Side-chain swaps in a nanobody against guanylate kinase

The starting design is a 120-residue nanobody, modelled with its three CDR loops and part of its framework against guanylate kinase. All structures and binding outcomes here are computational predictions, not measured results.

Target sequence: MVSATISHDNLIVVISGPSGSGKSTVAKKVCEADETLRLSISATTRNPRRGEVDGVDYHFLTHEQFQNKIEQGAFLEWAEYGDNSYGTLKSEITASCQEGKDTILEIEVNGALQVREQDLSPARSVLIFLIPASSSHLKKRLRKRNTESKQQLSQRLEIAKAEISKIDEYDYCVINAENEIEQTVSQIQTIVVAERLRVNPIRISAVAEAFSIQNKD

Starting nanobody: EVQLLESGGGEVQPGGSLRLSCAASGFTFSTAIMSWYRQAPGKQREWVSVIYGTGDTFYAESVKGRFTISRDNAKNTLYLQMSSLRAEDTAVYYCAKEARQSPDDREYYWGQGTLVTVKP

Computed backbone of the complex, before any changes:
Amino acid sequence: MVSATISHDNLIVVISGPSGSGKSTVAKKVCEADETLRLSISATTRNPRRGEVDGVDYHFLTHEQFQNKIEQGAFLEWAEYGDNSYGTLKSEITASCQEGKDTILEIEVNGALQVREQDLSPARSVLIFLIPASSSHLKKRLRKRNTESKQQLSQRLEIAKAEISKIDEYDYCVINAENEIEQTVSQIQTIVVAERLRVNPIRISAVAEAFSIQNKD
Amino acid sequence: EVQLLESGGGEVQPGGSLRLSCAASGFTFSTAIMSWYRQAPGKQREWVSVIYGTGDTFYAESVKGRFTISRDNAKNTLYLQMSSLRAEDTAVYYCAKEARQSPDDREYYWGQGTLVTVKP
């Protein structure tokens, strides 16, 4: 009897959603629960803070280095934050692949929409939209991050709700309910397992090799 | 540096249409997140619409279905097509380039504004 080793595309599992959805905590816990997943390390132009280590917390780049990589098309996504830039290098996919792992990418909605538009063959992205359980939970999380006036907070909430309207651009929606993080992590793990089983050209070739079948084409 | 020049404002009847333009310079326009804000007399500035570098658009509920944000990257120009205008749309309209301080913040470079008056 011949057993086929089933293989899959390199996955880029994007955990995204508005501010206040709990993306960072969920992404960290998913990677803690599954050693076959690697959390992407963001690149930034800001200086390291006390205790931060290059290549661990961030890839710390100069502004010139960052700009050169933009021009080279080296980013999956990037954005400006104040006087600094943050982004995800395409080499993070390569790094995960070299470790035999798939990539977890925790980014905001603008970044996820940038990733959606790219052909990353043979890698592919899976877009997961993470939302809080209610509007009131979203508002609470937004307020904690800023000391704005009531009107400024209301405008940030309106923009966040408008971003939620883009949920149909994503592959999956996961609700991150208060005190139910284990269920949220389990649902994301289920998505990853399912996506690894999709039929695709890499999987077709692997099966053909394992069973000594010549593929059409 | 960053320069944003709005135009196209004016007086219009209720139900009418106007197209606002914003000429941009001093930054890479094609990837920038661009927005429209407005400020009615005696009120604070409020968000109207945003367009990402990807072309994805978002609207405030008060203007959804009536206003269309768009961009022409070859001309470095942002647009706001306004239709079915109402008295409550009377405001100074501002072009804005996003300059986030963090993923959670929305900070902007602002244009000078263009006045839109919807006559009763």
């Amino acid at each position: 009897m011949v057993s086929a080793t089933i293989s899959h595309d390199n996955l880029i599992v994007v955990i995204s959603g508005p501010s206040g959805s709990g993306k960072s905590t969920v992404a960290k816990k998913v990677c803690e629960a599954d050693e076959t997943l690697r959390l992407s390390i963001s690149a930034t132009t800001r200086n390291p803070r006390r205790g931060e280590v290059d290549g661990v917390d961030y890839h710390f780049l100069t502004h010139e280095q960052f700009q050169n990589k933009i021009e080279q098309g080296a980013f999956l996504e990037w954005a400006e934050y104040g006087d600094n830039s943050y982004g995800t290098l395409k080499s993070e996919i390569t790094a995960s692949c070299q470790e035999g792992k798939d990539t977890i990418l925790e980014i905001e909605v603008n970044g996820a929409l940038q990733v959606r538009e790219q052909d990353l063959s043979p890698a592919r992205s899976v877009l997961i939209f993470l939302i809080p359980a209610s509007s009131s939970h979203l508002k609470k999380r937004l307020r904690k991050r800023n000391t704005e006036s009531k009107q400024q907070l209301s405008q940030r909430l309106e923009i966040a709700k408008a971003e939620i309207s883009k949920i149909d651009e994503y592959d999956y929606c996961v609700i991150n309910a208060e005190n139910e993080i284990e269920q949220t992590v389990s649902q994301i793990q289920t998505i990853v397992v399912a996506e690894r089983l999709r039929v695709n050209p890499i999987r077709i070739s692997a099966v053909a090799e394992a069973f000594s079948i010549q593929n059409k084409d | 540096e960053v320069q944003l020049l709005e135009s196209g404002g004016g007086e219009v009847q209720p139900g009418g249409s106007l197209r606002l333009s914003c000429a941009a310079s001093g930054f890479t326009f094609s990837t920038a997140i661009m927005s429209w804000y407005r400020q009615a007399p005696g009120k604070q500035r409020e968000w109207v619409s945003v367009i990402y570098g990807t072309g994805d658009t978002f609207y405030a509920e008060s203007v959804k279905g009536r206003f269309t944000i768009s961009r022409d990257n070859a001309k470095n120009t942002l647009y706001l097509q306004m239709s079915s205008l109402r008295a409550e749309d009377t405001a100074v309209y501002y072009c804005a380039k996003e300059a986030r301080q963090s993923p959670d913040d929305r900070e902007y470079y602002w244009g000078q504004g263009t006045l839109v008056t919807v006559k009763p």

Numbering runs sequentially along each chain, without an antibody scheme. In CDR2, Tyr52 and Phe58 lie against the target helices carrying Asn110 and Glu163, while framework Trp47 rests on target Glu158, Ile159 and Ala162. In CDR1, Thr31 touches target strand residue Trp78, and CDR3 reaches target Glu80, Tyr81 and Gly82. Each variant is compared with the reference, the best design so far, and every swap is in the nanobody.

1. Q: What happens with Tyr52 to Asn in CDR2 and Arg106 to Leu in CDR3? A: The modelled interface deteriorates sharply. Tyr52 normally packs against target Val109, Asn110 and Leu113 and hydrogen-bonds to Glu163, whereas Arg106 only grazes the target. Losing the ring is the likelier cause, although the variant has no reliable pose to inspect.

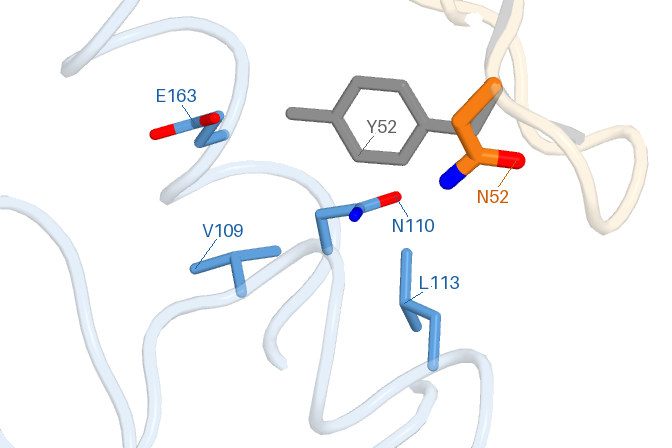
Tyr52 (gray) to Asn (orange), overlaid on the reference pose, with target Val109, Asn110, Leu113 and Glu163 in blue. In every panel, a dashed line is a polar contact in that particular model; the text follows the consensus of the predictions, so the two can differ.

2. Q: How do Phe58 to His in CDR2 and Pro103 to Leu in CDR3 fare? A: The calculation strongly disfavors them and cannot place the nanobody with confidence. Phe58 lies on target Ala162, Glu163 and Lys166, while Pro103 just brushes target Ser19. A smaller, more polar histidine may cover that helical surface poorly.

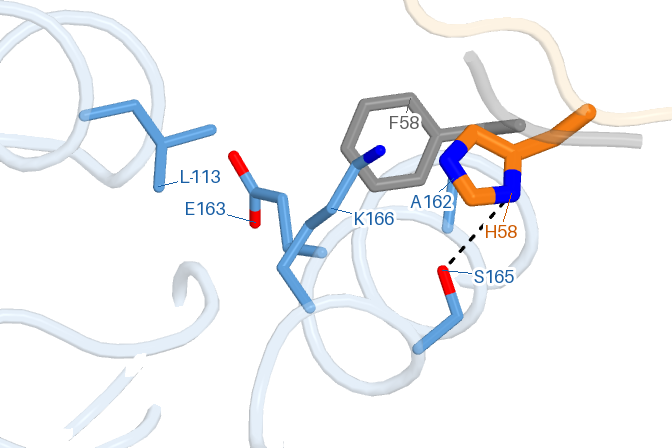
Phe58 to His, beside target Ala162, Glu163 and Lys166.

3. Q: What about Asp56 to Ser in CDR2 with Tyr108 to Thr in CDR3? A: This variant is heavily disfavored, and its pose is uncertain. Serine cannot keep the salt bridges from Asp56 to target Arg116 and Lys166. Tyr108 hardly reaches target Ile159 but might support its own loop, so either swap could be responsible.

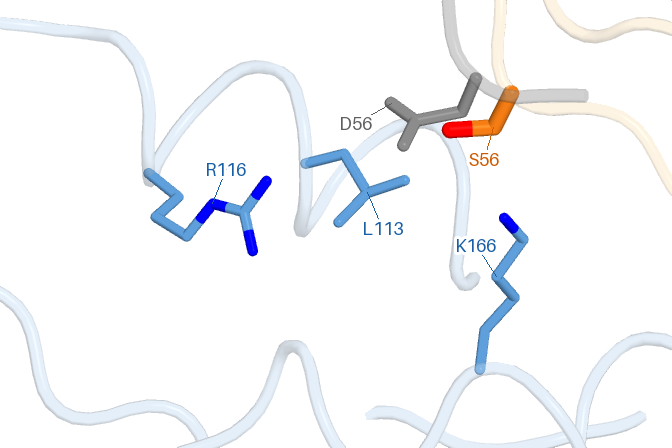
Asp56 to Ser, with target Leu113, Arg116 and Lys166.

4. Q: What follows from Lys97 to Asn and Ser102 to Met, both in CDR3? A: The modelled interface deteriorates, leaving the starting design as the reference. Lys97 forms a salt bridge with target Glu80, while Ser102 skims target Tyr81. No dependable pose emerges, but the lost charge pair is a plausible cost.

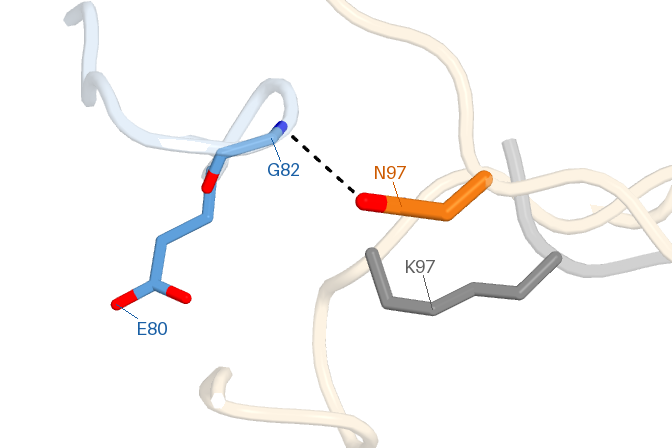
Lys97 to Asn, near target Glu80 and Gly82.

5. Q: How does the model respond to Thr31 to Glu in CDR1 and Asp56 to Glu in CDR2? A: The modelled interface improves, and this variant becomes the reference. Glu56 packs along target Asn110, Leu113 and Gln114, giving up the aspartate's salt bridges but also its closeness to acidic target Glu117 and Glu169. Glu31 keeps the contact with target Trp78 and adds Glu80, despite their like charges. Elsewhere, the Ala32 backbone hydrogen-bonds to target Glu80, Ile33 shifts from target Asn110 to Glu80 and Tyr81, and Tyr52 loses target Leu113 and Glu163. The gain may reflect this broader resettling.

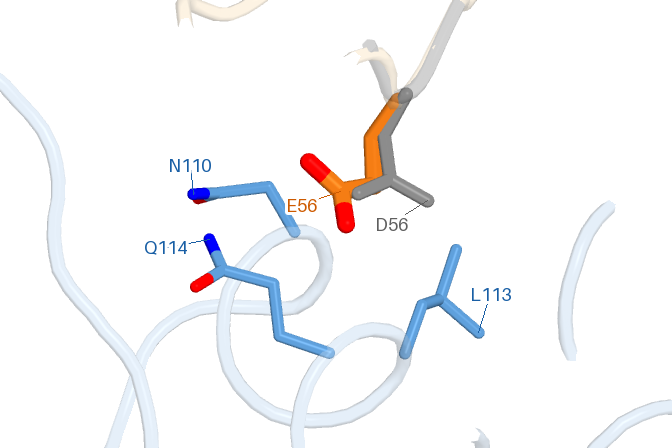
Asp56 to Glu, with the earlier binder overlaid on the new pose, beside target Asn110, Leu113 and Gln114.

6. Q: What comes of Ile33 to Ala in CDR1 and Gln101 to Tyr in CDR3? A: The pair is strongly disfavored, with no trustworthy pose. Alanine removes most of a side chain resting on target Glu80 and Tyr81. Gln101 has a backbone hydrogen bond with target Tyr86, which a bulky ring might disturb by shifting the loop.

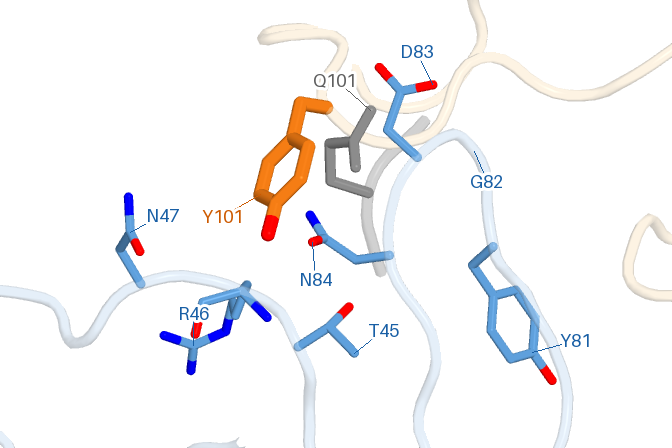
Gln101 to Tyr, overlaid on the reference pose near target Tyr81, Gly82, Asp83 and Asn84.

7. Q: And Tyr52 to Pro in CDR2 with Ala99 to Asp in CDR3? A: A large deterioration follows, and the model finds no clear placement. Tyr52 now sits against target Ala79 and Asn110, while Ala99 scarcely meets target Gly82. Proline removes the aromatic surface and constrains the backbone, either of which could unsettle CDR2.

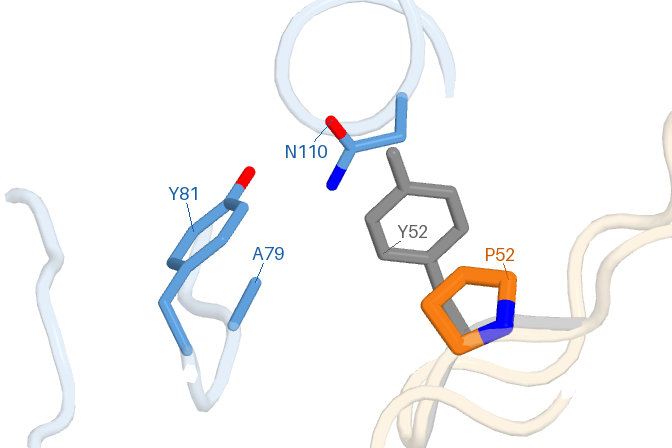
Tyr52 to Pro, overlaid on the reference pose with target Ala79, Tyr81 and Asn110.

8. Q: What do Arg100 to Tyr and Ser102 to Asn do in CDR3? A: They are disfavored by a wide margin. Arg100 shares a backbone-to-backbone hydrogen bond with target Gly82, and Ser102 has no lasting contact. Tyrosine could in principle keep that bond, so without a reliable pose the contacts leave this result unexplained.

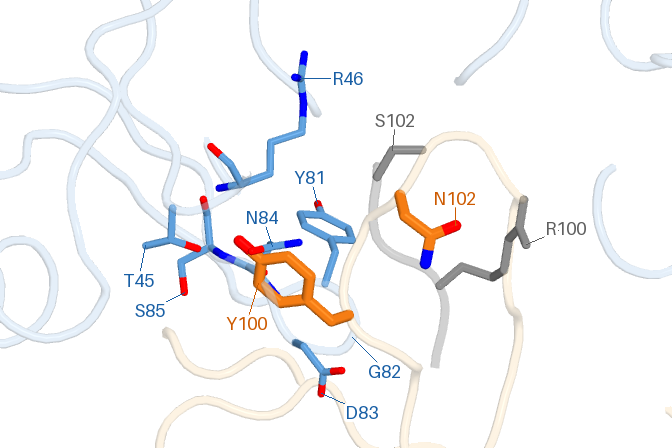
Arg100 to Tyr and Ser102 to Asn, overlaid on the reference pose near target Tyr81, Gly82 and Asp83.

9. Q: How do Glu31 to Thr in CDR1 and Arg106 to Phe in CDR3 compare with the reference? A: The calculation strongly favors them, and both carry forward. Thr31 keeps the packing on target Trp78 and Glu80 and replaces a like-charge encounter with a hydrogen bond to Glu80. Phe106 lies against target Arg156, where Arg106 had no stable partner, and aromatic rings generally suit arginine's flat, charged group. Both swaps plausibly help, although hydrogen bonds from Ala32 to target Glu80 and from Lys97 to target Gly82 disappear.

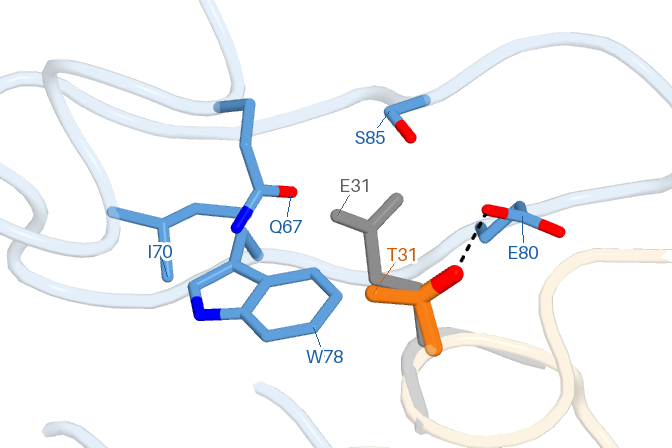
Glu31 to Thr, with target Gln67, Trp78 and Glu80.

10. Q: What if Thr31 to Glu now accompanies Asp104 to Tyr in CDR3? A: The modelled interface deteriorates. Glu31 loses the hydrogen bond to target Glu80 and sets a negative charge beside it. Tyr104 packs against target Leu142, Lys144 and Arg156, with a backbone hydrogen bond to the last, but forfeits salt bridges to target Lys144 and Arg145. The added packing apparently fails to offset the poorer charge pairing.

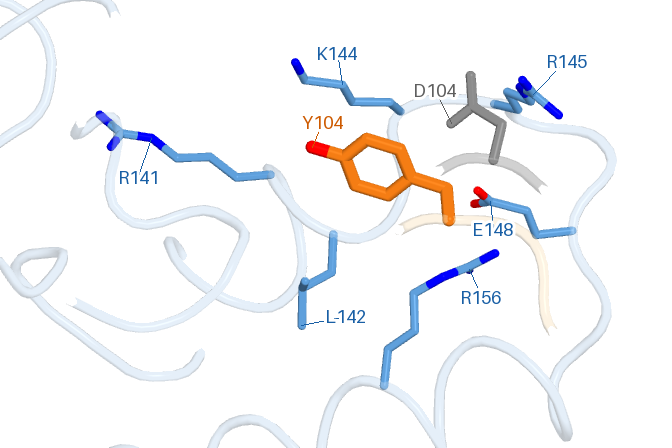
Asp104 to Tyr, among target Leu142, Lys144, Arg145 and Arg156.

11. Q: What is the effect of Thr28 to Ser in CDR1 and Tyr52 to Asp in CDR2? A: The variant is heavily disfavored and has no convincing pose. Thr28 only brushes target Glu80, so suspicion falls on exchanging the ring that meets target Ala79 and Asn110 for a short, charged side chain.

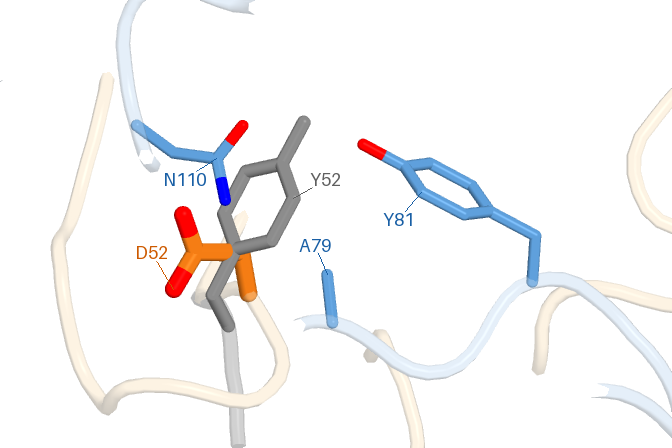
Tyr52 to Asp, overlaid on the reference pose beside target Ala79, Tyr81 and Asn110.

12. Q: How does CDR2 take Tyr52 to Asn together with Phe58 to Trp? A: The modelled interface deteriorates greatly, leaving the placement unresolved. Phe58 fits among target Val109, Asn110, Ala162, Glu163 and Lys166, where tryptophan may be too large. However, the loss of Tyr52 could account for the result by itself.

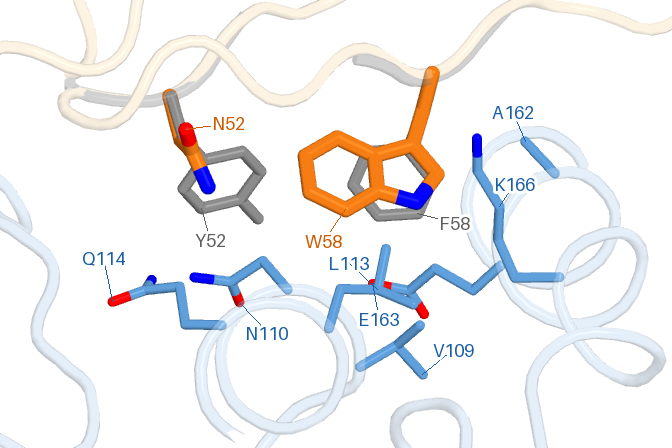
Phe58 to Trp and Tyr52 to Asn, overlaid on the reference pose with target Val109, Asn110, Ala162, Glu163 and Lys166.

13. Q: Where do Gln101 to Tyr and Phe106 to Pro in CDR3 lead? A: The calculation strongly disfavors this combination and settles on no firm pose. In the reference, Gln101 hydrogen-bonds to target Asp83 and Phe106 leans on target Arg156. Both contacts are probably lost, and proline may also bend the loop.

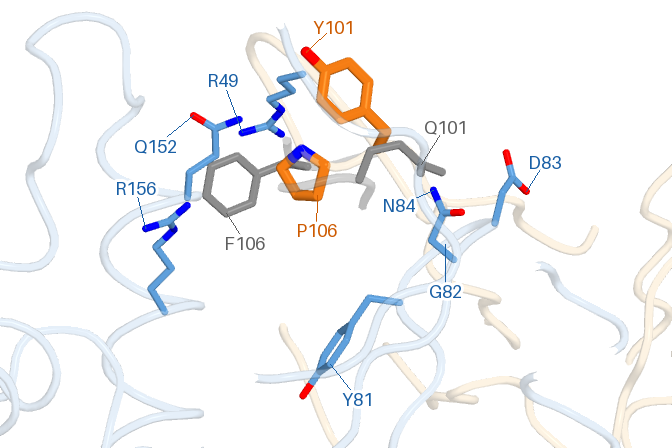
Gln101 to Tyr and Phe106 to Pro, overlaid on the reference pose near target Asp83 and Arg156.

14. Q: What results from Thr28 to His in CDR1 and Glu98 to Asp in CDR3? A: The variant is favored and becomes the reference. His28, like threonine, merely grazes target Glu80. Asp98 hydrogen-bonds to the backbone of target Gly82, which Glu98 hardly touched, and Lys97 regains its own bond there. The shorter acid may fit this loop better, though neither swap is tested alone.

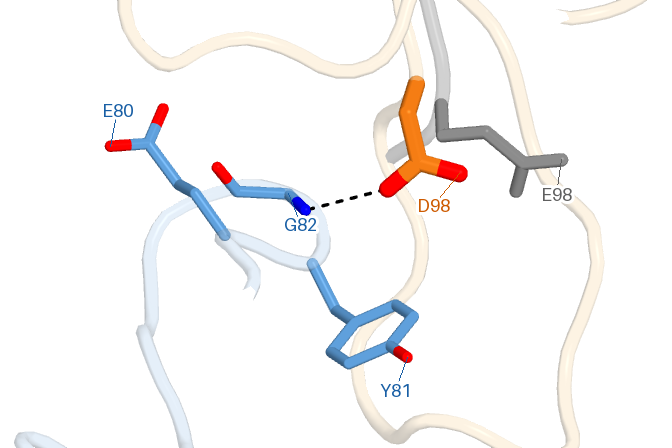
Glu98 to Asp, beside target Glu80, Tyr81 and Gly82.

15. Q: What happens with Thr57 to Phe in CDR2 and Asp98 to Lys in CDR3? A: The modelled interface deteriorates steeply, with no secure pose, and the reference stands. A long, positive lysine is unlikely to reproduce the aspartate's bond to target Gly82. A bulky Phe57 might also disturb the backbone hydrogen bond between Thr57 and target Lys166.

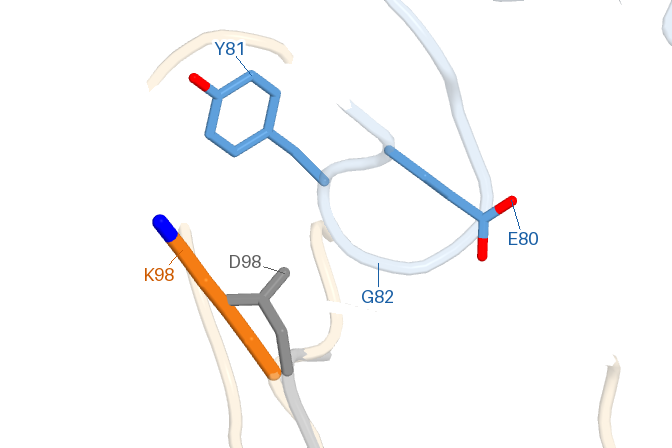
Asp98 to Lys, overlaid on the reference pose with target Glu80, Tyr81 and Gly82.

The best design overall is variant 14, which has a confidently predicted interface and is strongly favored over the start. It carries Thr28 to His, Asp56 to Glu, Glu98 to Asp and Arg106 to Phe, with position 31 back at threonine.

Final nanobody: EVQLLESGGGEVQPGGSLRLSCAASGFHFSTAIMSWYRQAPGKQREWVSVIYGTGETFYAESVKGRFTISRDNAKNTLYLQMSSLRAEDTAVYYCAKDARQSPDDFEYYWGQGTLVTVKP

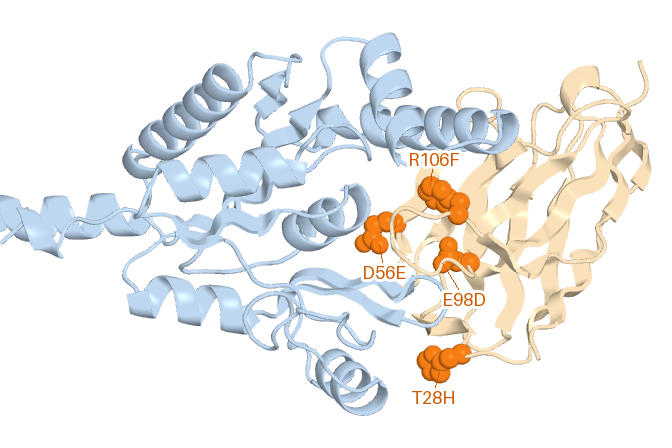
The final complex, with the target pale blue, the nanobody pale orange and the side chains that differ from the start as orange spheres.

Against the target's helices, the predictions favor aromatic side chains: Tyr52 beside target Asn110, Phe58 between target Val109 and Ala162, and Phe106 on target Arg156 and Ile159. Glu56 adds packing along target Leu113 and Gln114. Framework Trp47 also lies on a helix, though no variant tests it.

Along target Trp78 to Gly82, the predictions favor compact hydrogen-bonding groups alongside nonpolar packing. Thr31 bonds to target Glu80, Ile33 covers target Tyr81, and Asp98 joins the longer Lys97 at the backbone of target Gly82.

The calculations argue against removing the ring at 52, replacing Phe58, putting tyrosine at 100, 101 or 104, and placing proline at 106 or lysine at 98. An acid at 31 appears tolerable but less suitable than threonine. Because every variant pairs two swaps, each of these single-position preferences remains an inference.